The target is a SET domain-containing protein-lysine N-methyltransferase from Alphaproteobacteria.

Target sequence: MLLVKTYVDSSAIEGVGVFAAEPITKGTKVWRFEPGLDRLLSEDDIAHWPDAARDFLGRYAFVNDERPGIFVLDGDHGRFMNHADTPNTDYADPAAGYATRDIAAGEELTCDYGQFYASHDFLPSLTGQFGSKKD

Starting minibinder: QSNNKSFQKQRMKLKMLIKQIKKALEMELSIEQLEQVIKEIAQNLEKMYDEVAKNPSLEGIGEDPEVQALIKEIREQKEELEERLEELKSQ

Modelled complex:
């Protein structure tokens, strides 16, 4: 759930983006998960959904690496947030987003999509090599 | 569709895979470790192709120039690991 006033408009990055309706001060918490608004969906929840609904989920939901097979769908404008390499939000804790700098009204809100995959192990055989030594 | 976040998500997955392979390239890996890493790279690419085939939101992603460049980089990294494996096996 976005904790700041936003609007949706055409983006210079891609398609539609999320924009600050009012100035946002550096360090402001801009997002948290809200169970009454945002959705957690499992593979079982969606297994029998029609293709159109699965396509929508594929476009706008994120997978949390700490909970594989669980999709997070923002219930508000947050679902439209674009990626930037130098974003103005920080999701070091994937459950909460914070402004990294002052954000002007009319400025696009962006995040680093890579922060949602930071703990994902694409090469699991190497993870075992960095574990605790055994003797 | 005016807004396709699925391409941005897929590009990010490929970038994260590249980053992890770069770490592997900086390591001194055994023959067995190289064989497993090479196999896992191939499995990640196969999983992506399977996801593209099943997911209409990824239609046309194979023509995205950034995705093509990322896949090319992964294949070059895999070839480098395969060369190291062959070198170790020849010792």

All structures and binding outcomes here are computational estimates, and none has been measured.

## Round 1

Problem: What do Q8M and I21M, both in the binder's first helix, do to the starting template?

Solution: They are predicted to be neutral, so the template is unchanged. Gln8 hydrogen-bonds to target Glu14, Asn82 and the His83 backbone, whereas Met8 only packs against target His83 and Tyr113. Binder Lys5 takes over Arg11's salt bridge to target Glu14, which may compensate. Position 21 only grazes the target either way.

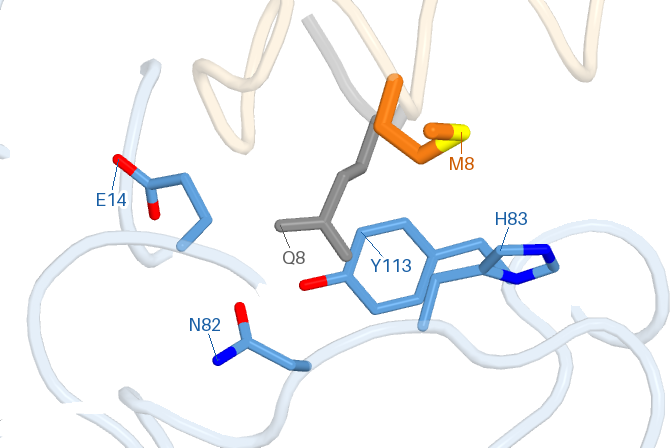
Q8M near target Glu14, Asn82, His83 and Tyr113, with the old side chain gray, the new one orange and target residues blue. The close-ups each come from a single predicted structure, whose polar contacts are dashed; only those that persist from model to model count as bonds in the text.

## Round 2

Problem: How do S6A and K13P, also in the first helix, fare?

Solution: The pair is predicted to be beneficial and becomes the template. Ala6 rests against target Arg59, which Ser6 hardly reached. Pro13 keeps Lys13's contacts with target Tyr117 and Phe122, and its compact, uncharged ring may suit these aromatics, although proline often strains a helix. Binder Lys5 also gains a salt bridge to target Glu14. Neither substitution can be credited alone.

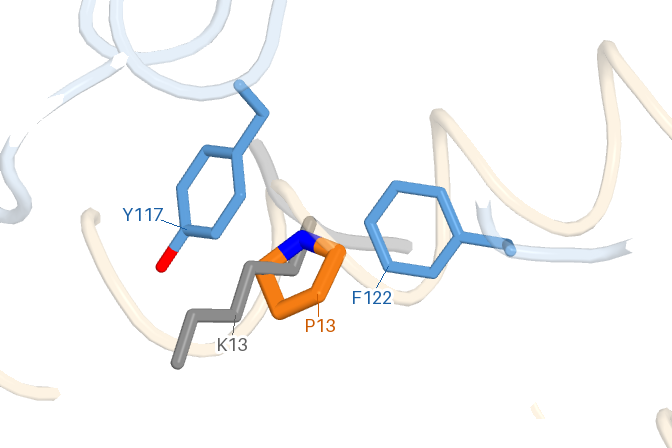
K13P beside target Tyr117 and Phe122.

## Round 3

Problem: What follows from L17M in the first helix and E40K in the second?

Solution: The variant scores below the template. Met17 trades target Leu123 for Phe122. Glu40 hydrogen-bonds to both the backbone and side chain of target Ser125, while Lys40 retains only packing against target Leu123 and Pro124. Lysine's charged amine cannot accept hydrogen bonds as a carboxylate does, a plausible cause.

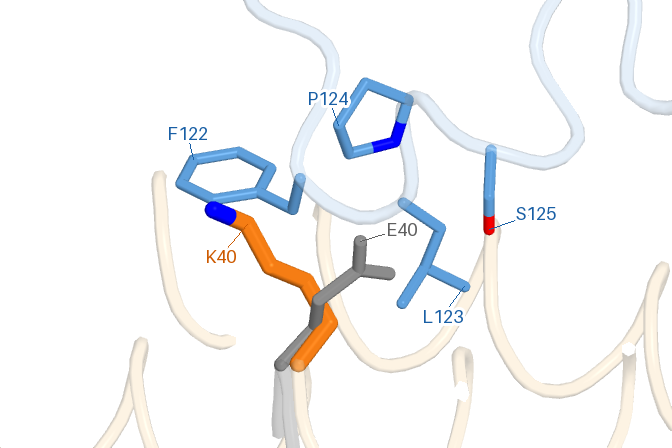
E40K beside target Phe122 through Ser125.

## Round 4

Problem: What if the first-helix substitution K9M accompanies E40G?

Solution: They are predicted to destabilize the complex greatly, and the binder shifts position. Met9 preserves packing against target Phe62 and Tyr113 but loses Lys9's hydrogen bonds to the target backbone at Arg59 and Ala61. Gly40 gives up the bonds to target Ser125 and nearly all packing, and may also loosen its helix.

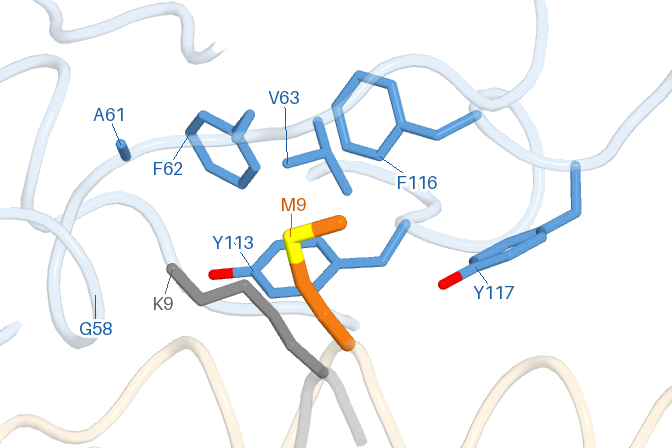
K9M among target Gly58, Ala61, Phe62 and Tyr113.

## Round 5

Problem: What is the effect of N4R in the opening loop and A24I in the first helix?

Solution: The combination is predicted to be deleterious. Ile24 reaches target Leu123, Leu126 and Phe130, a hydrophobic patch that Ala24 scarcely touched. However, Arg4 puts a positive charge near target Arg59, where Asn4 was neutral, and binder Lys5 and Ala6 lose contact with that arginine. Repulsion may outweigh the added packing.

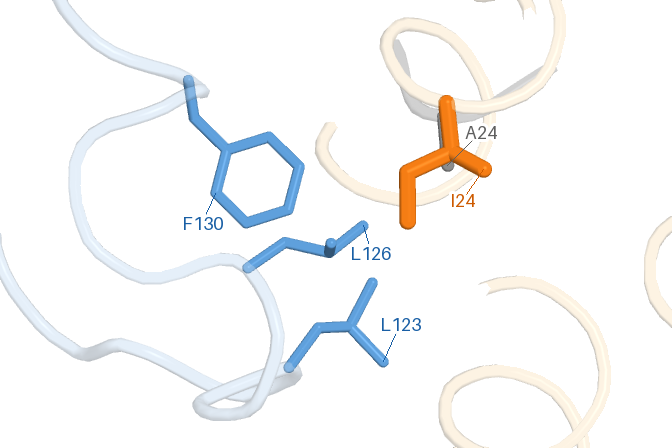
A24I facing target Leu123, Leu126 and Phe130.

## Round 6

Problem: How does E40F perform with P56D, in the loop after the second helix?

Solution: This design scores far below the template. Phe40 meets target Phe122 but abandons Glu40's contacts with target Leu123 through Ser125. Pro56 lay against target Asp51 and Arg54, whereas Asp56 only brushes target Asp55. Lost hydrogen bonds and lost loop packing could both contribute.

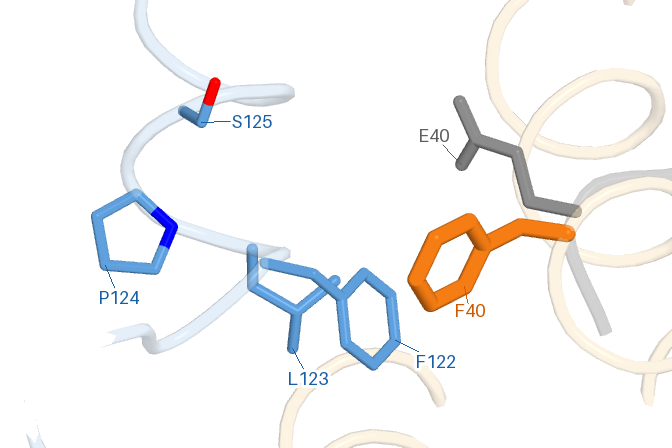
E40F alongside target Phe122 through Ser125.

## Round 7

Problem: What happens with Q36E and E40W, a turn apart in the second helix?

Solution: They are predicted to be strongly deleterious. Glu36 largely loses Gln36's contact with target Ser125, and Trp40 packs only against target Leu123, with no hydrogen bonds. Binder Pro13, Met16 and Leu17 also lose contacts with target Phe122 or Leu123, suggesting that the bulky ring disturbs nearby packing.

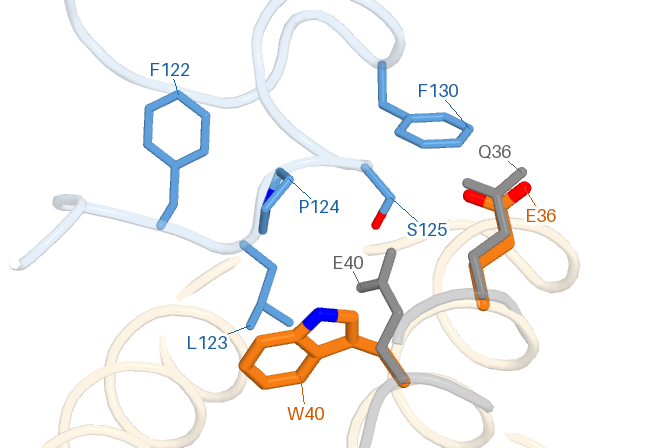
E40W and Q36E near target Phe122 through Ser125 and Phe130.

## Round 8

Problem: How does E40H compare when paired with K23R in the first helix?

Solution: The pair is predicted to destabilize the complex. His40 lies against target Pro124 and Ser125 without making Glu40's hydrogen bonds, so polarity alone seems insufficient. Arg23 also loses Lys23's contact with target Phe130.

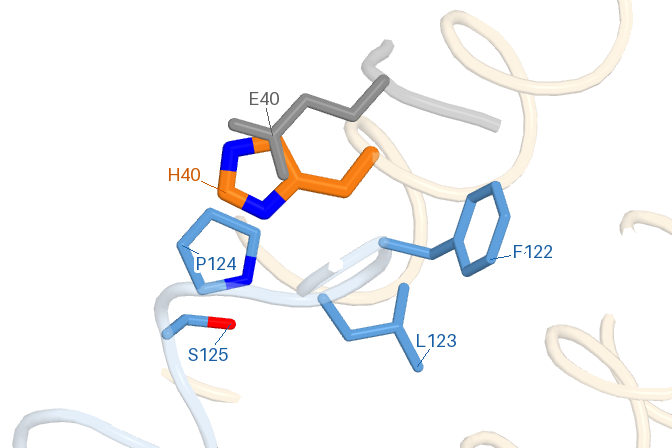
E40H next to target Phe122 through Ser125.

## Round 9

Problem: What do K5L and Q20F, both in the first helix, produce?

Solution: The result scores well below the template, a large loss. Lys5 forms a salt bridge with target Glu14 and hydrogen-bonds to target Asn82 and the Glu14 and Val16 backbones. Leu5 keeps only packing against target Arg59 and Tyr60. Phe20 touches more of the target than Gln20 but forfeits hydrogen bonds to its backbone at His120, Phe122 and Leu123. The extra nonpolar contact apparently cannot replace these polar links.

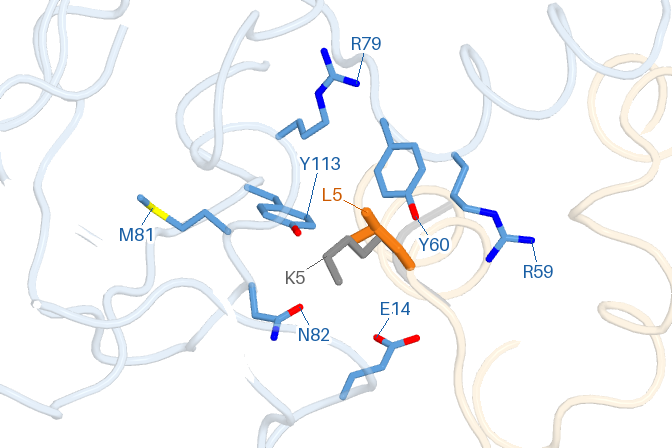
K5L among target Glu14, Arg59, Tyr60 and Asn82.

## Round 10

Problem: What about K5I with M27I, in the loop between the first two helices?

Solution: These substitutions are predicted to be deleterious. Ile5 retains packing against target Arg59, Tyr60 and Phe80 but none of lysine's polar bonds, which probably explains part of the loss. Ile27 exchanges Met27's contacts with target Leu126 and Gln129 for one with Phe130.

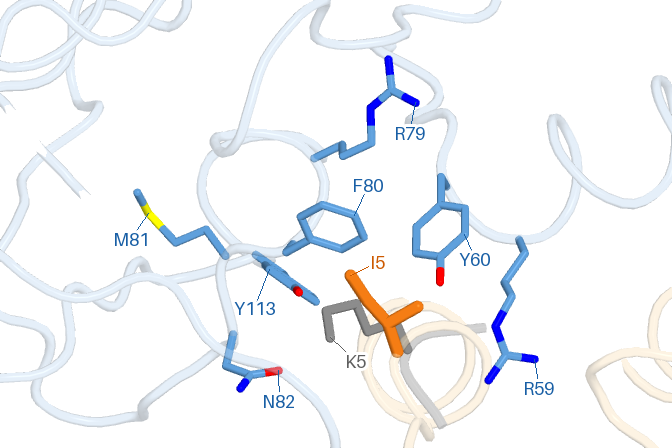
K5I near target Arg59, Tyr60, Phe80 and Asn82.

## Round 11

Problem: How do N44V in the second helix and S57H in the following loop affect the complex?

Solution: They are predicted to destabilize it. His57 keeps Ser57's packing and its backbone hydrogen bond to target Asp55. Val44 still touches target Phe122 but lacks the amide with which Asn44 bonded to that residue's backbone, making it the likelier cause.

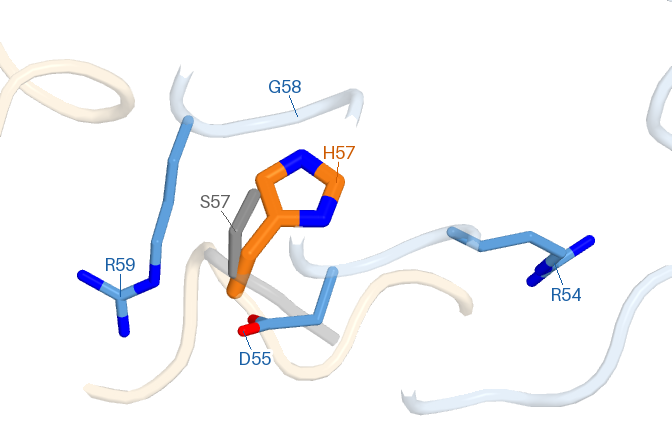
S57H beside target Arg54 through Arg59.

## Round 12

Problem: What comes of M12A in the first helix and K54R in the second?

Solution: The pair is predicted to be neutral and is not carried forward. Ala12 keeps contact with target Tyr113 and Tyr117 but loses Met12's reach to target His83 and Gly114. Binder Arg54 lacks Lys54's backbone hydrogen bond to target Arg54. Those lost contacts appear dispensable.

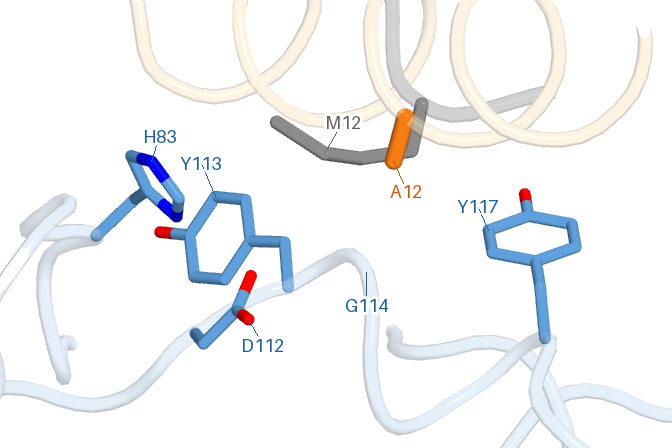
M12A facing target His83, Tyr113, Gly114 and Tyr117.

## Round 13

Problem: What results from combining K5E with S57K?

Solution: The variant scores far below the template, and its placement is too uncertain to assign contacts. Glu5 reverses the charge that paired with target Glu14, so repulsion is plausible. Lys57, replacing a serine that lay against target Asp55 and Gly58, may also contribute.

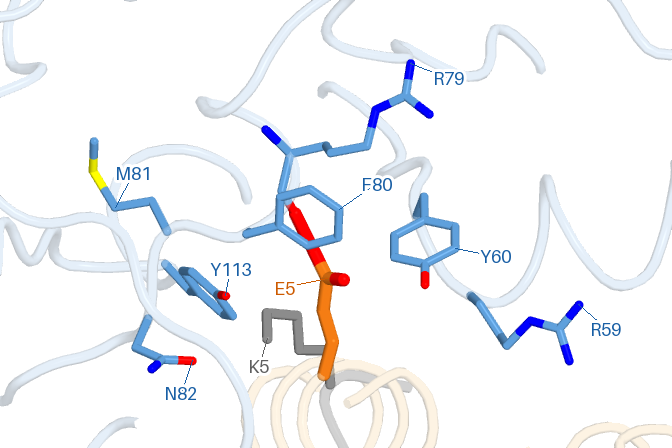
K5E with target Arg59, Tyr60, Phe80 and Asn82.

## Round 14

Problem: How do N4S in the opening loop and M48F in the second helix fare?

Solution: They are predicted to stabilize the complex, and this design becomes the template. Like Asn4, Ser4 barely reaches the target, and neither Met48 nor Phe48 touches it consistently. Binder Asn3 gains a hydrogen bond to the target Ile13 backbone, but other contacts are lost, so the contacts do not clearly explain the improvement.

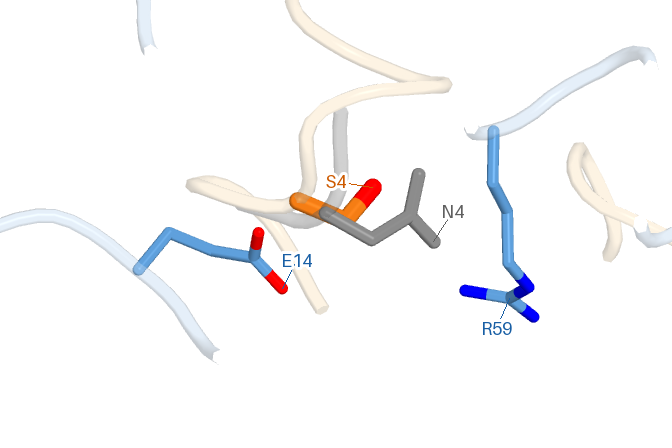
N4S near target Glu14 and Arg59.

## Round 15

Problem: What is the outcome of K5N with the second-helix substitution E32D?

Solution: It is predicted to be severely deleterious. Asn5 hydrogen-bonds to target Tyr113 but loses Lys5's whole network, probably because it is short and uncharged. Asp32 also loses Glu32's contact with target Phe130.

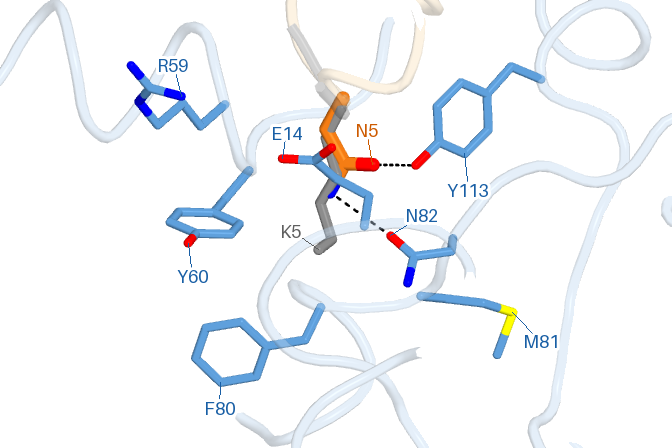
K5N among target Glu14, Tyr60, Phe80, Asn82 and Tyr113.

## Round 16

Problem: What happens when K5M and K9M are made together?

Solution: The double substitution scores far below the template. Met5 touches only target Phe80, while Met9 still packs against target Phe62 and Tyr113. Both lose their lysine's polar bonds. Methionine offers similar length without the charged tip, suggesting that the amine matters at one or both sites.

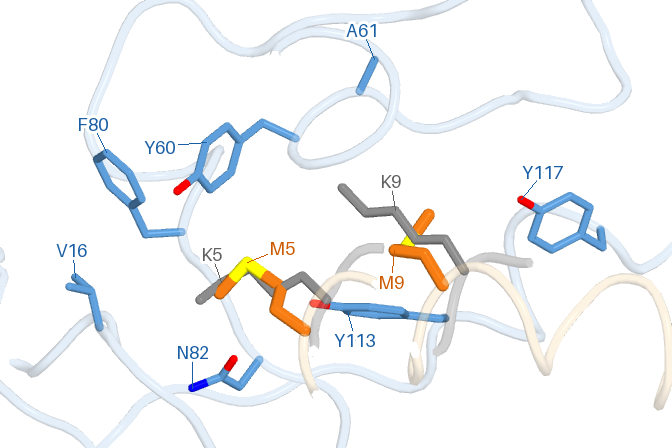
K5M and K9M near target Val16, Ala61, Phe80, Asn82 and Tyr113.

## Round 17

Problem: How does E40K behave alongside P13N in the first helix?

Solution: The pair is predicted to destabilize the complex greatly. Lys40 again lacks the bonds to target Ser125, now touching only Phe122. Asn13 gives up Pro13's packing against target Phe122 and barely meets Tyr117. The loss exceeds that in round 3, hinting that position 13 matters, although that round also changed Leu17.

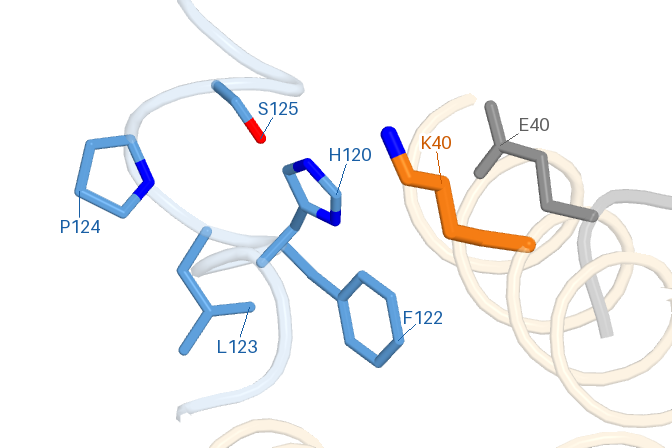
E40K near target His120 and Phe122 through Ser125.

## What the predictions favor

The best design comes from round 14. It carries N4S, S6A, K13P and M48F and scores far above the start, with a confidently predicted interface.

Final sequence: QSNSKAFQKQRMPLKMLIKQIKKALEMELSIEQLEQVIKEIAQNLEKFYDEVAKNPSLEGIGEDPEVQALIKEIREQKEELEERLEELKSQ

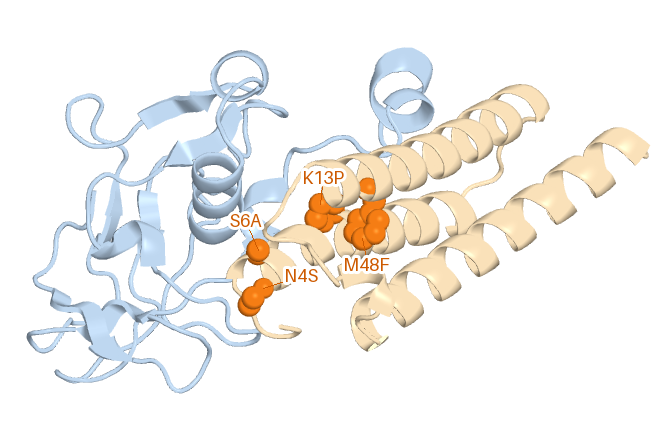
The final complex, with the target pale blue, the binder pale orange and side chains that differ from the start as orange spheres.

Substitutions always came in pairs, so preferences at single positions are inferences. The predictions most consistently favor two charged binder residues: Lys5, whose long side chain carries an amine to target Glu14, Val16 and Asn82, and Glu40, whose carboxylate bonds to target Ser125. Every variant replacing either scores lower. With less evidence, they favor Lys9 and the amides of Gln20 and Asn44, all of which hydrogen-bond to the target backbone.

Around these, the modelled interface uses nonpolar binder side chains: Ala6 against target Arg59, Pro13 and Met16 against target Tyr117 and Phe122, and Leu17 and Val37 against target Leu123. Positions 8 and 12 appear more tolerant.

The predictions argue against trading the anchoring hydrogen bonds for hydrophobic bulk, reversing the charge at binder position 5 or 40, or placing a positive charge at position 4 beside target Arg59.